User: A methionine sits on a loop in the binding site of this target, a DUF4440 domain-containing protein from Acidobacteriota. The binder is an 81-residue minibinder.

Target: MRKILSITGLFVAAVTMSFGQTTARPEQNNSEQAVLKLTQEWLDAEDPVDRAVLNRIIADDFLGTGPMGTTVSKADVIPAEGSASRGLAISGQDIKVRVFGDTAIVTGRGVPKAQNRPELRITVVFVKRADRWQMVAGHLSAVPLNPE

Starting binder: SELVRRARAADSFEEVMELARRLGGNPFGPPDPASMDDEQRIEQLENALRYIRSFDQDDPEIRALERALRRELRRVRRRAA

Predicted complex (target, then binder):
Amino acid sequence: MRKILSITGLFVAAVTMSFGQTTARPEQNNSEQAVLKLTQEWLDAEDPVDRAVLNRIIADDFLGTGPMGTTVSKADVIPAEGSASRGLAISGQDIKVRVFGDTAIVTGRGVPKAQNRPELRITVVFVKRADRWQMVAGHLSAVPLNPE
Amino acid sequence: SELVRRARAADSFEEVMELARRLGGNPFGPPDPASMDDEQRIEQLENALRYIRSFDQDDPEIRALERALRRELRRVRRRAA
Repeated sequence: MRKILSITGLFVAAVTMSFGQTTARPEQNNSEQAVLKLTQEWLDAEDPVDRAVLNRIIADDFLGTGPMGTTVSKADVIPAEGSASRGLAISGQDIKVRVFGDTAIVTGRGVPKAQNRPELRITVVFVKRADRWQMVAGHLSAVPLNPE
Repeated sequence: SELVRRARAADSFEEVMELARRLGGNPFGPPDPASMDDEQRIEQLENALRYIRSFDQDDPEIRALERALRRELRRVRRRAA
């Protein structure tokens, strides 16, 4: 009787079951927390502008679309040194991070502190490269301020 | 306000778009426009006018910016024609 085959079959089944997981692994929890932190750092770095933080978080190959409908690159979204404040004190609320291996999708609300500004809906994508999460894509839309 | 005064006085694409960034800024706002041609400028002005409709339409700063955007759009369209 070959008991070795039974042990090998169990090991393969256990590995397969791990890929179909119903419980987040510690690496996924760490990745979710890392991307959540980067998302908050990103929004905080928009006003006052922190170019060092933005350069670190935004990937060199970033491509996004803003609420104006314009496609923008990394060079477009990082203001020149000494740029005036853009009035962009936005609180990230209801931020949800979903991790798919080395890719993370972030959704949430960008709630401006100023009352005369629309709330934003945020979708951004992070990719982990060389043990660093960087933002590679994003889309922002605006919720109109038109009460009836 | 200072922004209303600047919007009323603005007579260049660069000034109008800088005011738009200050008032209606967002993380993925338009680039600095230093090398845009007239077709690109028209597109950015049209985009800004669509976006500003999401703002408080009774705000004097929004009204002044809208007028400045429309004035600049007419000016660029005439030049491009």

How do they fit together?

Reply: All structures and binding effects here are computed, not measured. That methionine, the target's Met68, lies beside Pro67 and meets the binder's third helix. A binder loop covers a hydrophobic patch around the target's Trp42, Phe62 and Leu140, while the stretch after the third helix meets the target's Arg117 and Pro118.

User: One mutant changes the binder's Arg22 to His, Asn26 to Asp and Tyr51 to Trp. On the target, Arg22 makes a backbone hydrogen bond with Arg117, Asn26 touches Pro67, and Tyr51 rests against Pro67, Met68 and Ala142. Which way does affinity shift?

Reply: Neither way; predicted affinity is about the same, so the starting design remains the current lead. His22 bonds to the backbone of the target's Arg86 instead, Asp26 keeps Pro67, and Trp51 loses Ala142. Gains and losses may cancel.

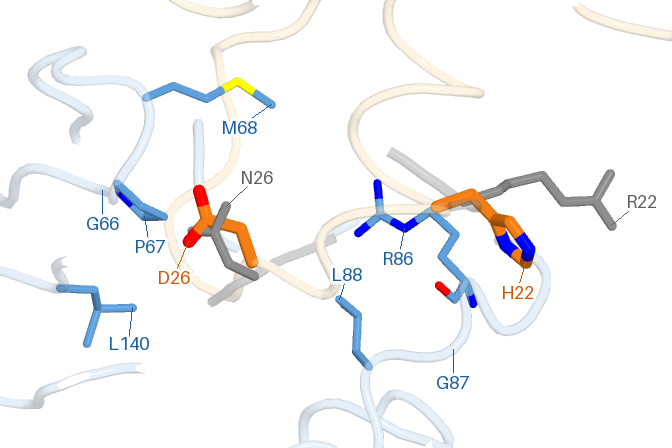
Arg22 to His and Asn26 to Asp near the target's Pro67, Met68 and Arg86, with old side chains gray, new ones orange and target residues blue. In every panel, a dashed line is a polar contact in that particular model; the description keeps to bonds found in a majority of the models.

User: The binder's loop residue Pro30 lies against the target's Met68. Is Pro30 to Ser favourable?

Reply: It is predicted to be neutral and is not kept. Ser30 only grazes the target's Val72 and Asp76, while the binder's Pro31 picks up Thr70. The loop seems to trade contacts without net benefit.

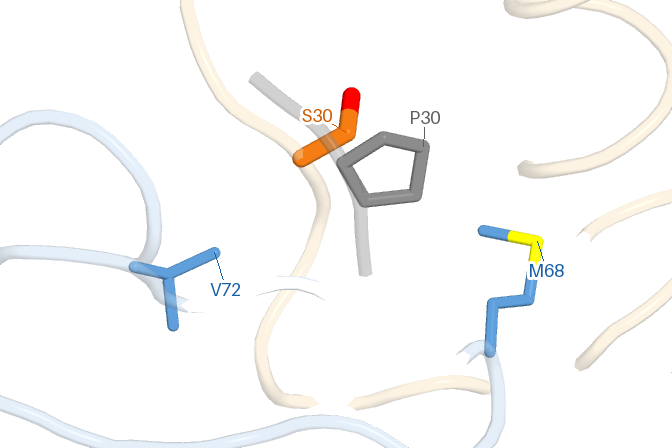
Pro30 to Ser, with the target's Met68 and Val72.

User: The binder's Phe28 sits in the hydrophobic patch, touching Trp42, Phe62, Val124 and Leu140, among others. Can Phe28 to Met out-bind the current lead?

Reply: No, it ties in the predictions, and the lead stands. Met28 keeps the target's Trp42, Phe62 and Leu140, losing Val124 and Met135 but adding Val77. A flexible nonpolar chain apparently serves as well as a ring.

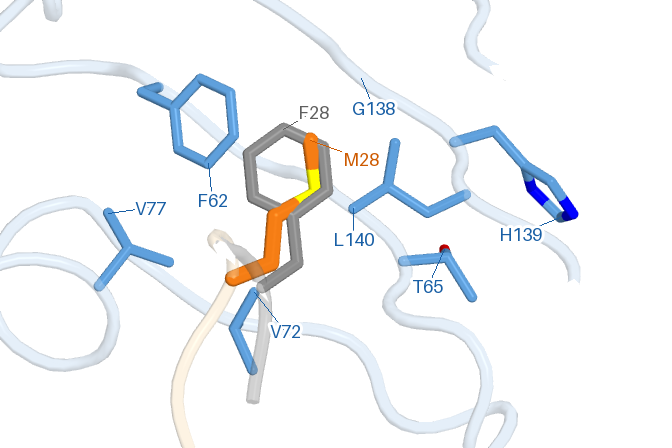
Phe28 to Met, with the target's Phe62, Thr65, Val72 and Leu140.

User: Just past the binder's third helix, Phe55 lies against the target's Arg117 and Pro118. What is Phe55 to Asp likely to do to binding?

Reply: Likely diminish it greatly, so it is discarded. The complex cannot be modelled reliably. Although aspartate could pair with arginine, this spot probably needs a broad surface against the proline and the arginine's long side chain.

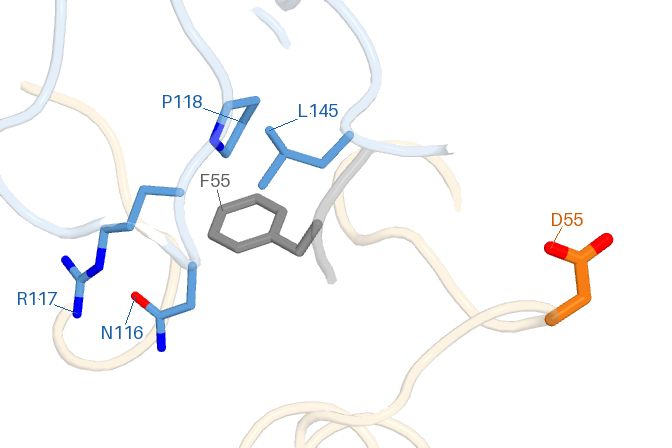
Phe55 to Asp, laid onto the earlier design's pose, beside the target's Arg117 and Pro118.

User: Take Pro27 to Ala, Phe28 to Met and Pro30 to Ser together. Pro27 touches the target's Trp42, Glu46, Ile90 and Leu140, Phe28 fills the patch, and Pro30 meets Met68. Does this make a weaker binder?

Reply: No, a stronger one by prediction, and it becomes the current lead. Ala27 moves to the target's Pro67, Met28 holds Trp42, Phe62 and Leu140, and Ser30 forms a backbone-to-backbone hydrogen bond with Asp76. Removing both prolines may let the loop settle differently. Met28 and Ser30 were each neutral alone, but Ala27 is untested alone, so it could be that edit or the combination.

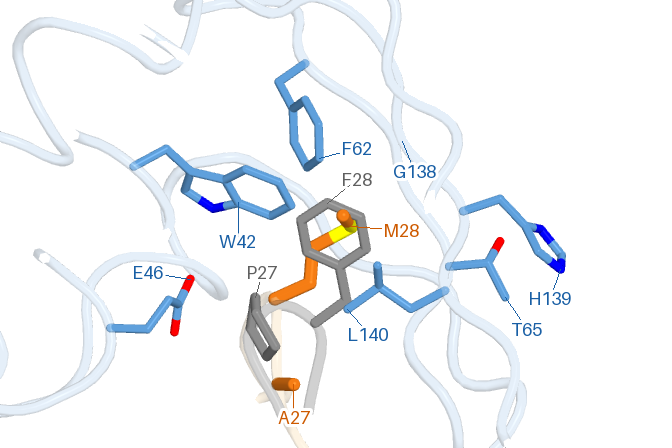
Pro27 to Ala and Phe28 to Met, with the target's Trp42, Glu46, Phe62 and Leu140.

User: Does binding get worse or better with Asn47 to Met, Arg50 to Met and Phe55 to Tyr? Asn47 touches the target's Met68, Arg50 has no lasting contact, and Phe55 covers Arg117 and Pro118.

Reply: Much worse, most likely, so the lead is unchanged. Met47 touches the target's Met68 and Gly69, Met50 stays clear, and Tyr55 keeps the old partners. The binder's Met28 slips off Trp42 and Phe62, which may matter, but no single edit can be blamed.

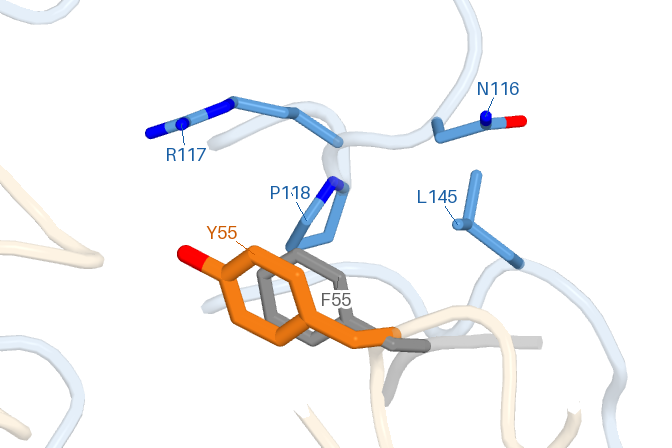
Phe55 to Tyr, with the target's Arg117 and Pro118.

User: Another mutant has Ala27 to Ile, Asp32 to Lys and Ser54 to Met. Ala27 touches the target's Pro67, Asp32 skims Asp76, and Ser54 meets Pro118 and Pro144 while bonding backbone to backbone with Leu145. Which direction does affinity take?

Reply: Downward, by prediction, and the edits are dropped. Ile27 reaches the target's Trp42, Glu46 and Leu140, Lys32 still only skims Asp76, and Met54 adds Ala142. The binder's Gln44 loses its hydrogen bond to Thr70, so the extra bulk may disturb the fit elsewhere.

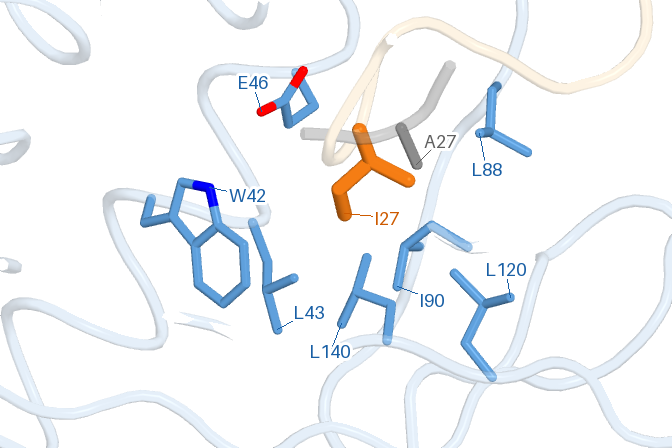
Ala27 to Ile, with the target's Trp42, Glu46 and Leu140.

User: Is Asp32 to Tyr a favourable change? That binder loop residue has only its faint contact with the target's Asp76.

Reply: No, it is predicted to be unfavourable and is left out. Tyr32 finds no stable partner, the binder's Ser30 loses its bond to Asp76, and Pro31 leaves Thr70. Asp32 may help shape the loop.

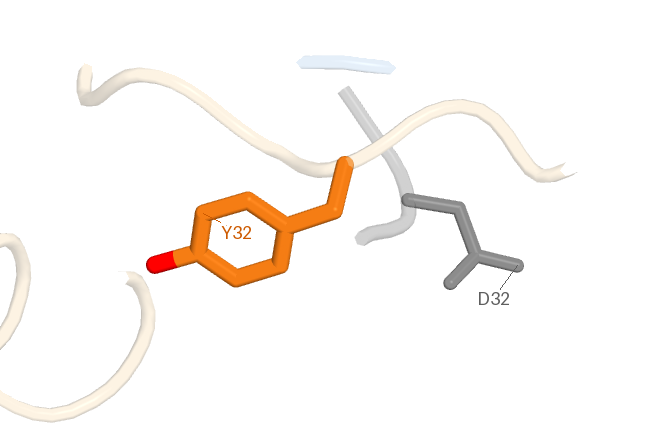
Asp32 to Tyr, with no target residue near enough to draw.

User: Ser54, ending the binder's third helix, touches the target's Pro118 and Pro144 and bonds to Leu145. Can Ser54 to Asp beat the current lead?

Reply: No, its predicted binding falls short, and serine stays. Asp54 keeps Pro144 and the backbone bond but loses Pro118. A charged group probably sits poorly among these nonpolar residues.

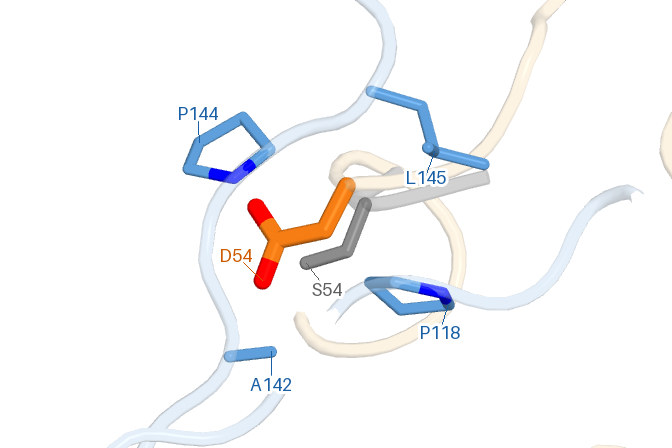
Ser54 to Asp, with the target's Pro118, Pro144 and Leu145.

User: What might Tyr51 to Met do to binding? The binder's tyrosine spans the target's Pro67, Met68 and Ala142.

Reply: Likely diminish it, so tyrosine stays. Met51 loses Ala142, and the binder's Met28 loses Trp42. Trp51 also missed Ala142 within a neutral mutant, so a broad ring against Pro67 and Met68 may matter more than that contact.

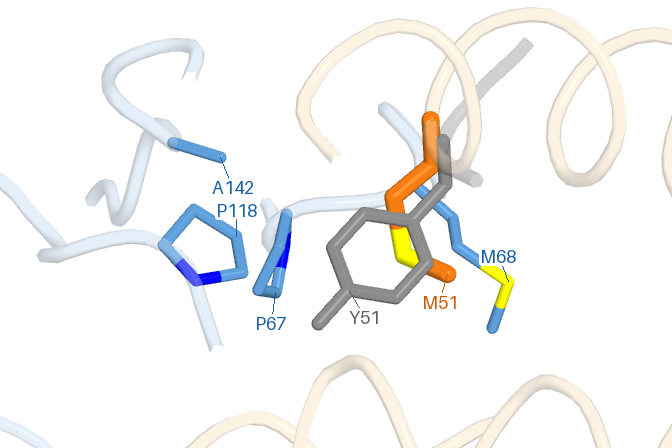
Tyr51 to Met, with the target's Pro67, Met68 and Ala142.

User: Do Gln44 to Met, Asn47 to Gly and Asp56 to Leu weaken the binder? Gln44 hydrogen-bonds to the target's Thr70, Asn47 leans on Met68, and Asp56 brushes Leu145.

Reply: No, predicted binding is essentially unchanged, and so is the lead. Met44 trades the hydrogen bond for nonpolar contact with the target's Met68 and Thr70, Gly47 hardly reaches Met68, and Leu56 gains a backbone bond with Asn116. Opposing effects could be hidden here.

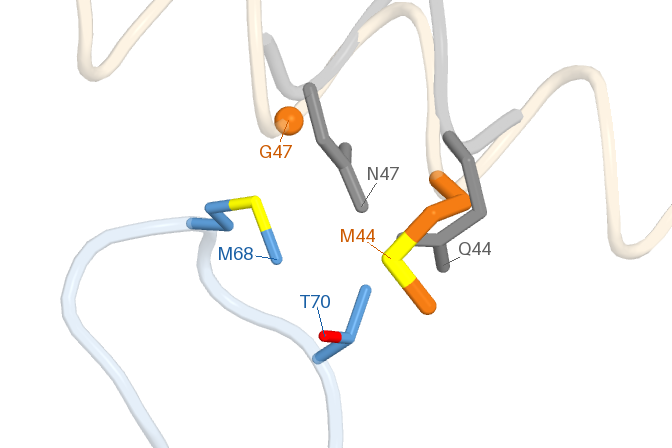
Gln44 to Met and Asn47 to Gly, with the target's Met68 and Thr70.

User: Is binding worse or better with Arg22 to Gln, Asn47 to Phe and Phe55 to Val? Arg22 now grazes the target's Arg86 and Gly87, Asn47 meets Met68, and Phe55 covers Arg117 and Pro118.

Reply: Far worse, most likely, and none is kept. No dependable binding arrangement emerges. Losing the ring at binder position 55 is a plausible cause, given the aspartate result, but the other edits could contribute.

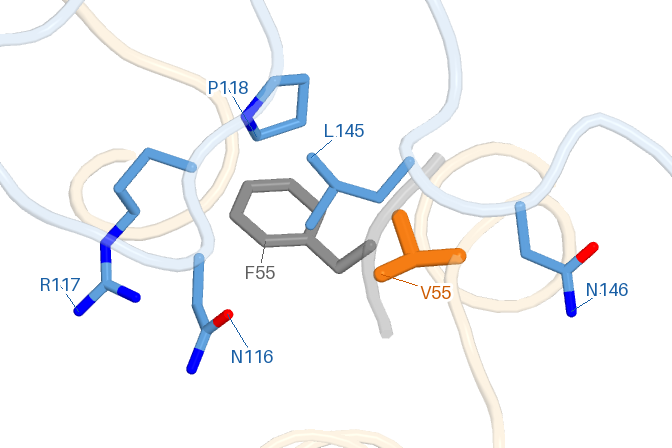
Phe55 to Val, with the target's Asn116, Arg117 and Pro118.

User: Predict how affinity shifts with Asn47 to Gly alone, where the asparagine rests on the target's Met68.

Reply: Upward; affinity likely rises, and this becomes the current lead. Gly47 scarcely touches Met68 and no new contact explains the gain, though it may give the methionine room. The earlier tie suggests that the binder's Met44 and Leu56, jointly or singly, offset this benefit.

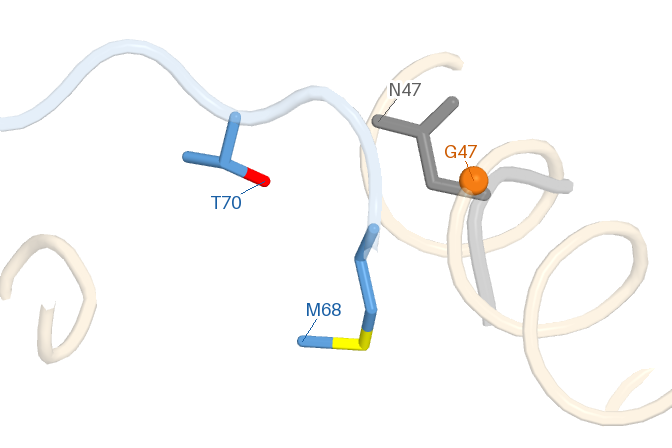
Asn47 to Gly, with the target's Met68 and Thr70.

User: The binder's loop residue Asn26 now only brushes the target's Met68. Is Asn26 to Gly favourable?

Reply: Yes, favourable in the predictions, making it the current lead. Gly26 lightly touches the target's Met68 and Arg86, and the binder's Asp56 loses a hydrogen bond to the target's Asn146. Contacts do not account for the gain; glycine may permit a more comfortable loop shape.

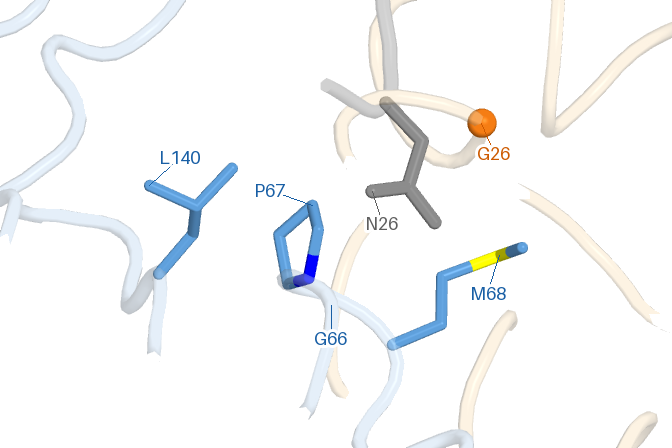
Asn26 to Gly, with the target's Pro67, Met68 and Leu140.

User: Ala20, in the binder's second helix, also just brushes the target's Met68. Can Ala20 to Gly out-bind the current lead?

Reply: No, it is expected to fall short, so alanine stays. Gly20 loses that contact, and the binder's Met28 leaves the target's Trp42 while gaining Val77. Glycine may loosen this helix and shift the loop that follows.

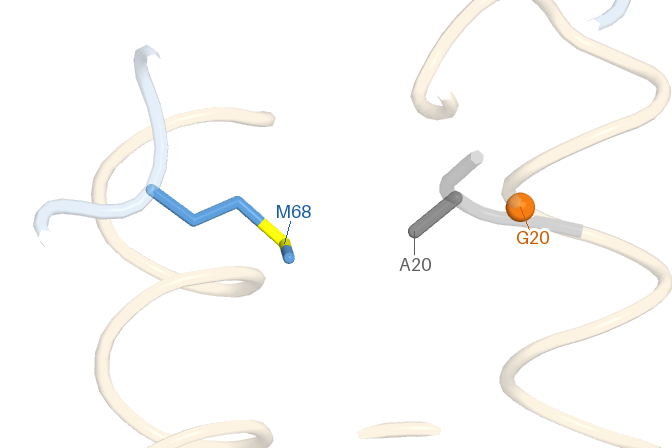
Ala20 to Gly, with the target's Met68.

User: What are Ala27 to Val, Pro31 to Asn and Arg50 to Met likely to do? Ala27 touches the target's Pro67, Pro31 lies on Thr70 and Asp76, and Arg50 skims Met68.

Reply: Likely diminish binding sharply, so the lead holds. Val27 shifts to the target's Ile90, Leu120 and Leu140, Asn31 keeps only Asp76, and Met50 has no lasting contact. The binder's Met28 loses Trp42 and Gln44 loses Thr70, suggesting a displaced fit with no clear culprit.

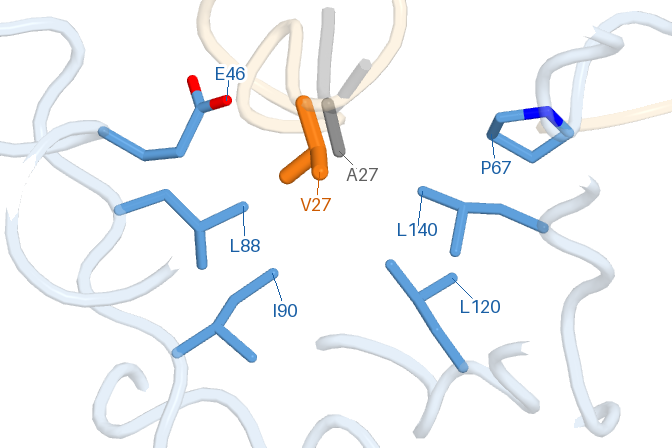
Ala27 to Val, with the target's Pro67, Ile90, Leu120 and Leu140.

User: Do Arg22 to Lys, Ala48 to Trp and Arg50 to Trp make a weaker binder? Arg22 grazes the target's loop around Arg86, and the other two graze Met68.

Reply: Yes, far weaker by prediction, and they are rejected. Lys22 makes backbone hydrogen bonds with the target's Arg86 and Arg117, Trp48 presses on Met68, and Trp50 hardly reaches Pro67. The binder's Met17 loses Met68 and Met28 loses Trp42, perhaps because the large rings crowd the interface.

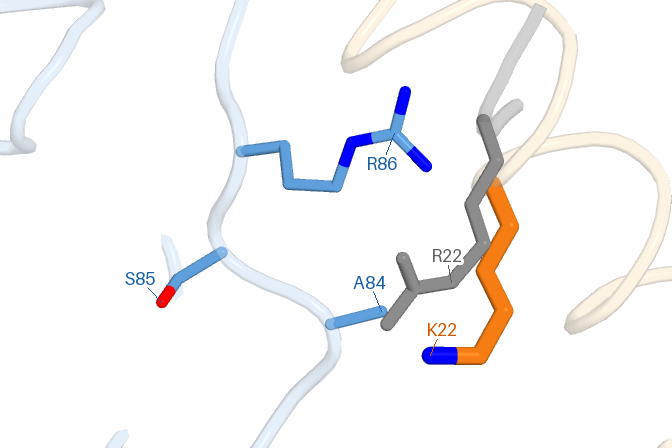
Arg22 to Lys, with the target's Ala84, Ser85 and Arg86.

User: Which design is best overall?

Reply: The one carrying Asn26 to Gly, Pro27 to Ala, Phe28 to Met, Pro30 to Ser and Asn47 to Gly. It is predicted to bind far better than the start, with a confidently modelled interface.

Final binder: SELVRRARAADSFEEVMELARRLGGGAMGSPDPASMDDEQRIEQLEGALRYIRSFDQDDPEIRALERALRRELRRVRRRAA

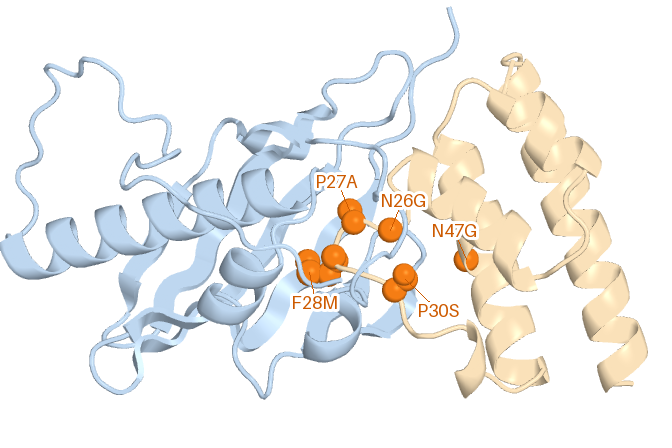
The final complex, with the target pale blue, the binder pale orange and side chains that differ from the start as orange spheres.

User: What does this target want from a binder?

Reply: The predictions favour a nonpolar side chain at binder position 28, methionine or phenylalanine, against the target's Trp42, Phe62 and Leu140. Every mutant seen to lose the Trp42 contact fares worse. They also favour aromatic rings: the binder's Tyr51 on the target's Pro67 and Met68, and Phe55 on Arg117 and Pro118. Small, uncharged Ser54 and Ser30 supply backbone bonds to the target's Leu145 and Asp76, while the binder's Pro31 and Gln44 hold Thr70.

Glycine is favoured at binder positions 26 and 47, with alanine at 27. The predictions argue against aspartate at 54 or 55, methionine at 51, tyrosine at 32 and glycine at 20. Bulk at 27, 47 or 48 and replacement of Arg50 also look risky, though that evidence comes only from combined edits.